Designing a small binder for the DjlA N-terminal domain

A phenylalanine, flanked by greasy side chains and acidic patches, marks the binding site on our target, the N-terminal domain of a bacterial DjlA co-chaperone. Every structure and binding outcome here is a computed prediction, not an assay result.

Target sequence: MSNRIDRATWLELMKFVCTFAWADLSVHPAERSFVSRLLSRLDFDAEEEAQVREWLRTPPPPESVDPTRIPRAHRQLFLAAIDGVISADGQISPEERESLALLKELMDA

Starting binder sequence: SEELEEILELLEKEENSKKRRIMKRLAKRIAKTKSPKVVFIGVIAAFLFLSKENSEKFYKFLLKIYKRKKQ

In silico complex, binder last:
């Protein structure tokens, strides 16, 4: 059975990621590279890619995130993608690593 | 903080003891962290593993903490 996430779902994921990438108000170079690497792995068209790049420059305020649009039906695939992107550059603090381990423990994996 | 105490009380009602323990630890970390990745992990945990109603309450807690840390 196919467990593919469609592009619209991936776009909502990217909105979510970009919203929280600016939590420090000046998107750290590592966090920018993190989003850029994820963007390069996805097969977005030019309009979708432009939308994500705009969100990276001018992220939506956190209050604009709609929890009902989070892809809960694709939980394990979403987590695997997030794990891969958070860990991609090897620059993960002990606090971040421990928190990611707690998230993985919730999965019973 | 009073926001943290409110969310911990909400999480204490969670029936699954493992989920309850982990979500309470994440809430405590979020209350004091300076790491955006830790906050992001908390949002993901709430939206994937709490009920829709409780994930919305957890997210409001995160927004209040986030606003307090802005300079």
């Amino acid at each position: 059975m196919s467990n593919r996430i469609d592009r619209a779902t991936w776009l909502e994921l990217m909105k979510f990621v970009c919203t929280f990438a600016w939590a420090d108000l000046s998107v750290h170079p590592a966090e920018r590279s993190f989003v850029s690497r994820l963007l390069s792995r996805l097969d977005f068209d030019a309009e979708e890619e432009a939308q994500v790049r705009e969100w990276l420059r001018t992220p939506p305020p956190p209050e604009s995130v709609d929890p009902t649009r989070i892809p809960r039906a694709h939980r394990q695939l979403f987590l695997a993608a997030i794990d891969g992107v958070i860990s991609a550059d090897g620059q993960i603090s002990p606090e971040e690593r421990e928190s990611l381990a707690l998230l993985k423990e919730l999965m019973d994996a | 903080s009073e926001e943290l105490e409110e969310i911990l009380e909400l999480l204490e009602k969670e029936e699954n003891s493992k989920k309850r323990r982990i979500m309470k630890r994440l809430a405590k970390r979020i209350a004091k962290t300076k790491s955006p990745k830790v906050v992001f992990i908390g949002v993901i945990a709430a939206f994937l593993f709490l009920s829709k109603e409780n994930s919305e309450k957890f997210y409001k807690f995160l927004l209040k903490i986030y606003k307090r840390k802005k300079q």

That phenylalanine is target F20. The 71-residue binder meets the site mainly through its second and third helices. All mutations are in the binder, and each design is made from the best design so far.

Should we expect E12D with F47R to change binding? Binder E12 has no steady contact, while F47 touches target F16, P67, I70 and the R72 backbone. Predicted binding improves greatly, and both mutations are kept. D12 stays off the interface, and R47 lies against target P67 and T68, forming a salt bridge with D66. That charge pairing is the likelier cause.

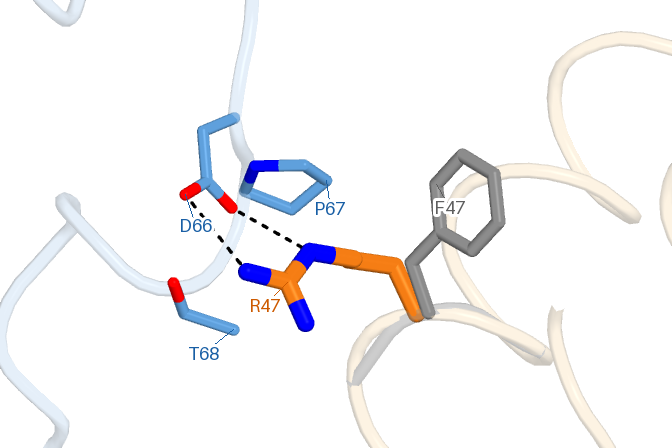
F47R near target D66, P67 and T68, with the old binder overlaid on the new pose (old side chain gray, new orange, target blue). Dashes in these pictures mark polar contacts in a single prediction; a bond that most other predictions lack is treated as absent in the text.

Binder L26 rests on target S99 and L102, and T33 hydrogen-bonds to E95. Would L26Q with T33N beat the best design so far? Probably not; it is predicted to fall far short. Q26 adds a hydrogen bond to the target S99 backbone, while N33 loses the one to E95. A polar amide may sit poorly against leucine.

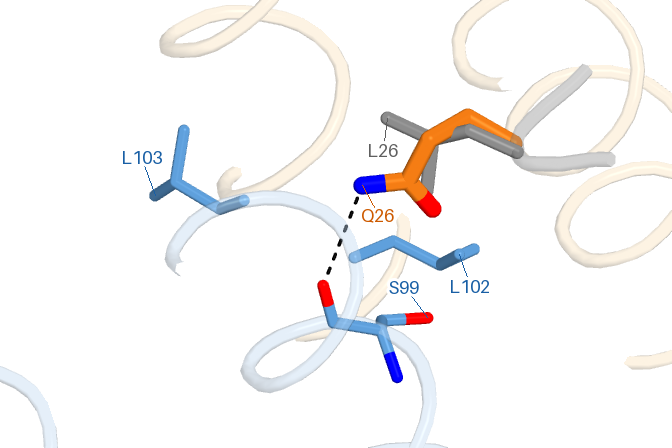
L26Q with target S99, L102 and L103.

How does a design with V38F and F40A bind? Binder V38 touches target E95, E96 and S99, and F40 covers F16, T19 and F20. Predicted binding is far weaker, with no reliable placement on the target. Crowding at 38 or a hollow at 40 could be responsible.

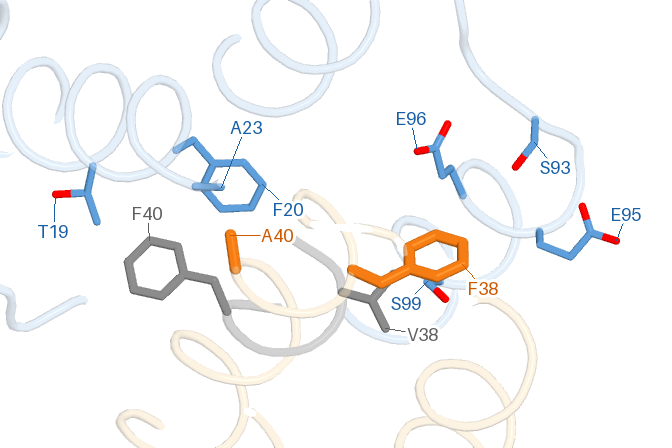
V38F and F40A with target T19, F20, A23, E95, E96 and S99.

Does L63M affect binding? Binder L63, in the fourth helix, now has no lasting target contact. It seems to: predicted binding weakens. Methionine makes no steady contact either, so the interface offers no explanation.

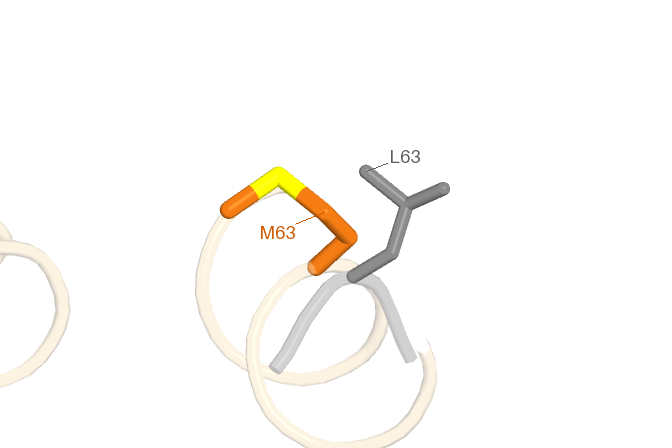
L63M, with no target residue close enough to draw.

Binder I22 touches target L102, E105 and L106, and F40 touches F16, T19 and F20. Should I22Y with F40W change binding? The prediction leaves it about the same, and neither is kept. Y22 retains its neighbors, while W40 trades target F16 for P62 and V65. Both spots seem to have room for a large ring.

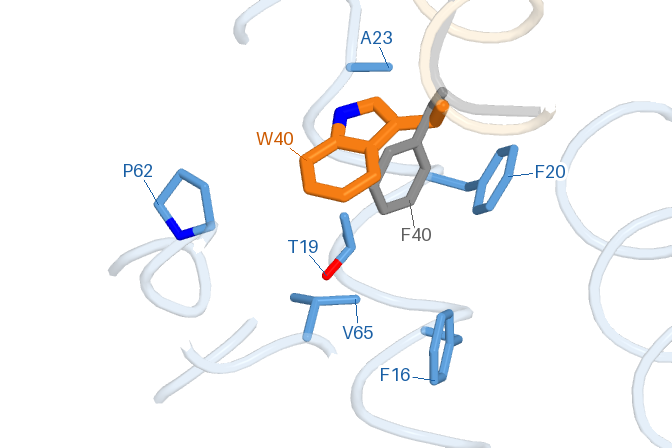
F40W with target F16, T19, F20, A23, P62 and V65.

Would K18I with F40S come out ahead? Binder K18 touches target A109, and F40 sits on the patch around F20. Probably not; modelled binding is far weaker. I18 only grazes target A109, and S40 reaches F20 alone. Serine likely leaves this greasy patch poorly covered.

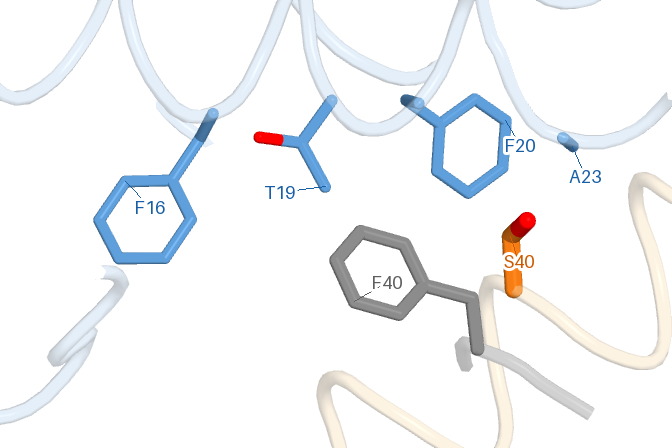
F40S with target F16, T19, F20 and A23.

Binder K37 touches target F20 and E96 and pairs with D24 and E31, while R47 pairs with D66. How does K37R with R47Y compare? It is predicted to bind far more weakly. R37 keeps the bridge to target E31 but not D24, and Y47 touches P67 and T68 without bridging to D66. Both lost charge pairs may contribute.

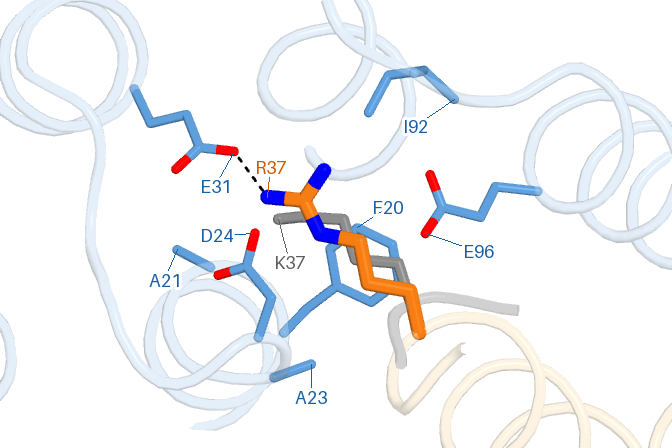
K37R with target F20, D24, E31 and E96.

Do K18L and F40L affect binding? Binder K18 meets target A109, and F40 meets F16, T19 and F20. They seem to: predicted binding improves, and both are carried forward. L18 still touches target A109, L40 covers T19, F20 and A23, and binder I44 now reaches F20. Leucine may fit more snugly at 40, though the credit cannot be divided.

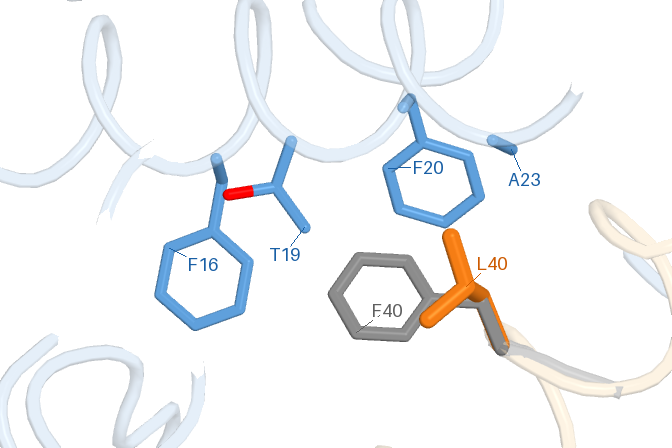
F40L with target F16, T19, F20 and A23.

Binder L48 lies against target P67 and T68. Should we expect L48F to leave binding intact? No, the prediction is much worse. F48 contacts target I70, R72, R75 and F78, the binder shifts, and its I44 loses F16 and P67. The ring seems to find new partners at its neighbors' expense.

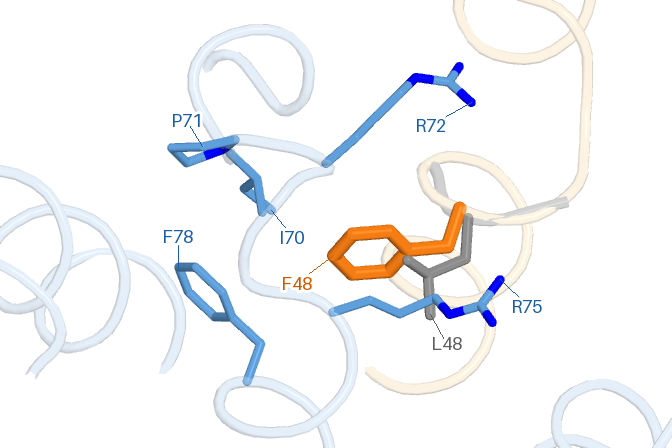
L48F with target I70, R72, R75 and F78, the old binder overlaid on the new pose.

Would R29I with L40N beat the best design so far? Binder R29 forms a salt bridge with target E98, and L40 covers T19, F20 and A23. It is predicted to fall well short. I29 touches target E95 and E98 without a bridge, and N40 keeps only F20. Like serine, asparagine may be too polar here.

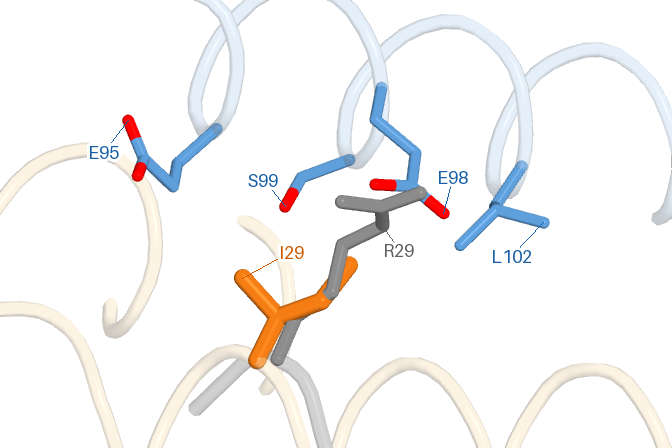
R29I with target E95, E98, S99 and L102.

Binder R29 and R47 pair with target E98 and D66, respectively. How does R29I with R47F bind? Far more weakly, by prediction. Binder R25 takes over the bridge to target E98, but F47 touches only P67. The unreplaced D66 bridge is the likelier cost.

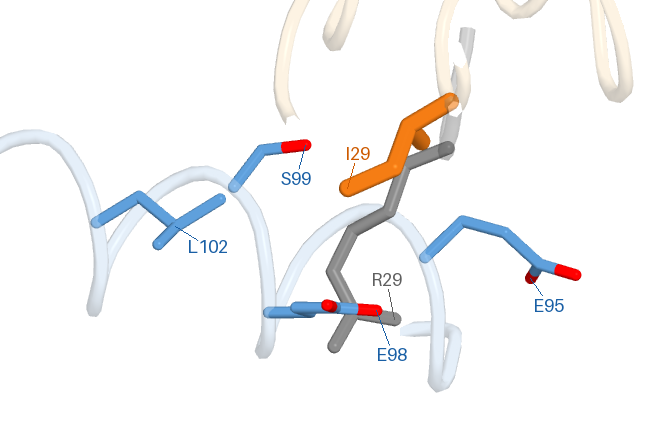
R29I beside target E95, E98, S99 and L102.

Does I44F matter? Binder I44 nestles among target F16, F20, P67, F78 and L103. It seems to: computed binding weakens. F44 gains target V65 but loses F78 and L103, suggesting that a flat ring misfits this pocket.

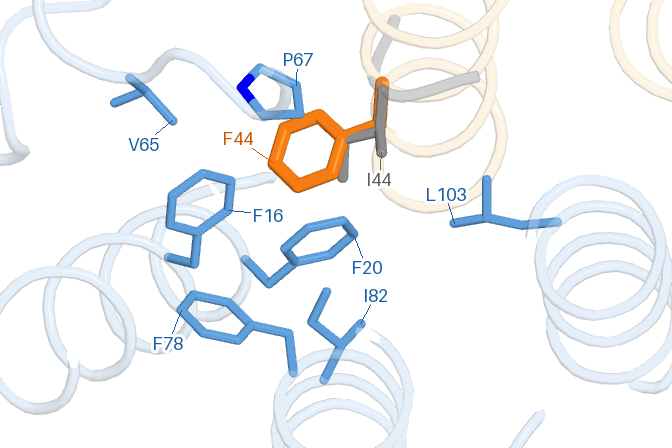
I44F with target F16, F20, V65, P67, F78 and L103.

Binder K37 pairs with target D24 and E31, and R47 with D66. Should K37H with R47E change binding? It is predicted to worsen sharply, and no dependable bound structure emerges. Histidine is mostly uncharged, and glutamate would probably repel target D66.

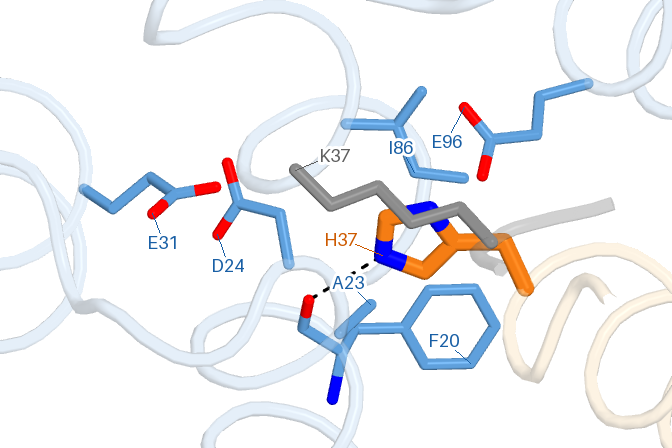
K37H with target F20, D24, E31 and E96.

Would R29I alone, replacing the arginine paired with target E98, come out ahead? Most likely, yes: predicted binding improves, and it is kept. I29 rests on target E95 and E98 while binder R25 bridges to E98, so the design seems to gain packing without losing a charge pair. This points to L40N and R47F as the liabilities in the earlier combinations.

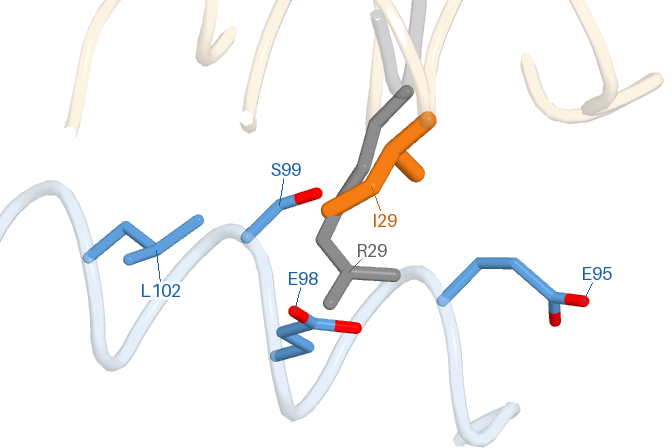
R29I alone, with target E95, E98, S99 and L102.

Binder L4, in the first helix, has no steady target contact. How does L4A compare? It is predicted to bind more weakly. A4 is also off the interface, yet binder L18 and T33 lose touch with target E105 and E95. Any link is unclear, though the leucine may support the fold.

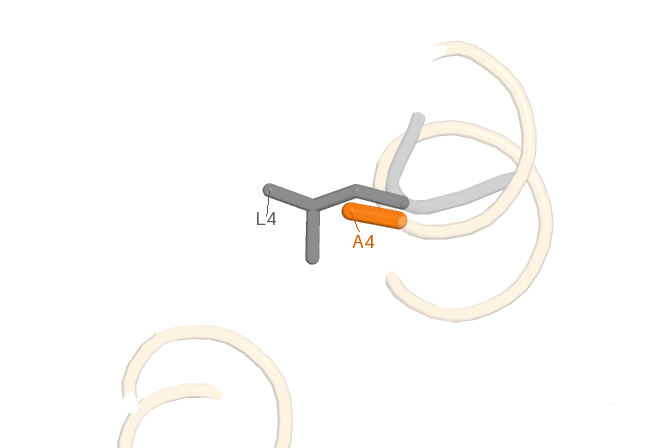
L4A, with no target residue near enough to show.

Do I41T and F49W affect binding? Binder I41 touches target F20, S99, L100 and L103, and F49 touches L106 and M107. They seem to: predicted binding drops steeply. T41 keeps only target S99, and W49 only L106. Lost hydrophobic packing is the likely reason.

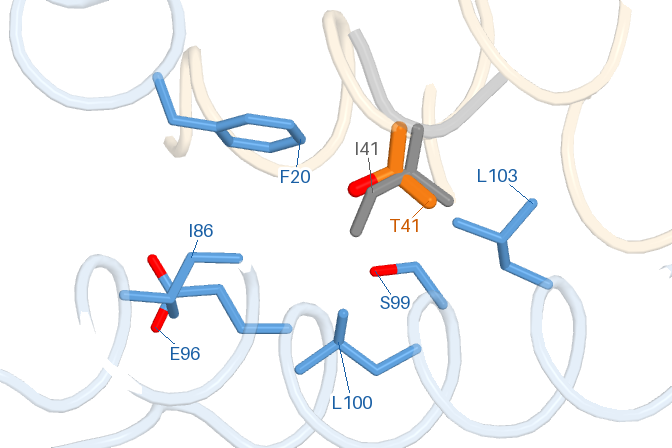
I41T with target F20, S99, L100 and L103.

Binder L26 rests on target S99 and L102, and I44 reaches into the pocket between F20 and F78. Should L26W with I44L leave binding intact? No, it is predicted to be far worse. W26 adds target L103, but L44 loses F78 and L103, as phenylalanine did. Isoleucine's branching may matter, or tryptophan may crowd the interface.

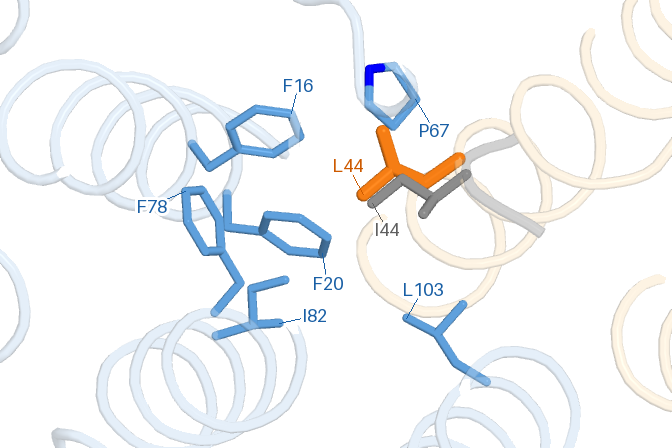
I44L with target F16, F20, P67, F78 and L103.

Would L18M with V38A beat the best design so far? Binder L18 touches target E105, and V38 touches E95 and E96. Probably not; they are predicted to be about even, and neither mutation is kept. M18 moves to target A109, and A38 just brushes E96 and S99. Both positions seem to allow some latitude.

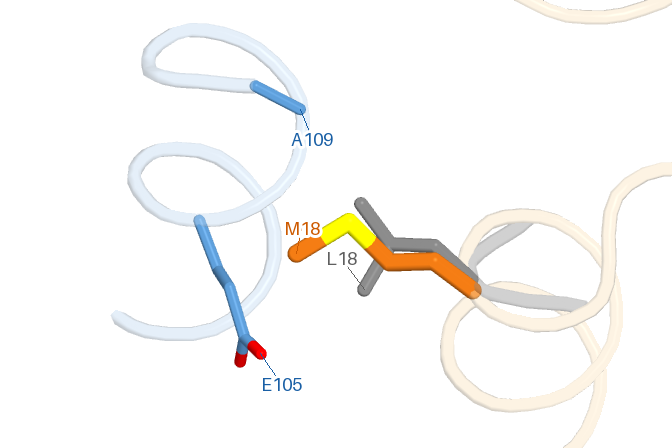
L18M with target E105 and A109.

The best design overall carries E12D, K18L, R29I, F40L and F47R, and is predicted to bind far better than the start.

Final binder sequence: SEELEEILELLDKEENSLKRRIMKRLAKIIAKTKSPKVVLIGVIAARLFLSKENSEKFYKFLLKIYKRKKQ

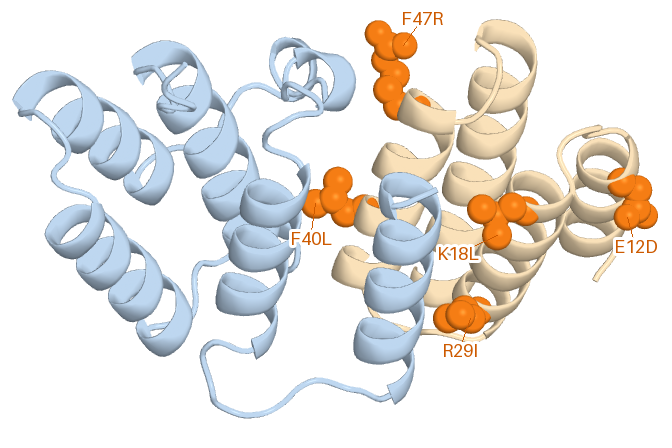
The final complex, target pale blue and binder pale orange, with side chains that differ from the start as orange spheres.

The predictions favor a hydrophobic core bordered by positive charges. In the core, they favor binder I41 and I44 against target F20 and L103, with leucine or an aromatic at 40 and leucine at 48. Binder I22, L26 and F49 cover the stretch from target S99 to M107, and isoleucine suits 29 when R25 can pair with target E98. At the border, they favor binder K37 facing target D24 and E31, and R47 facing D66.

The predictions disfavor phenylalanine at binder 44 or 48. Judging from paired mutations, they also disfavor small or polar residues at 40 and 41, and losing the positive charge at 47. Even binder L4 and L63, with no steady target contact, fare better in the models than the replacements tried.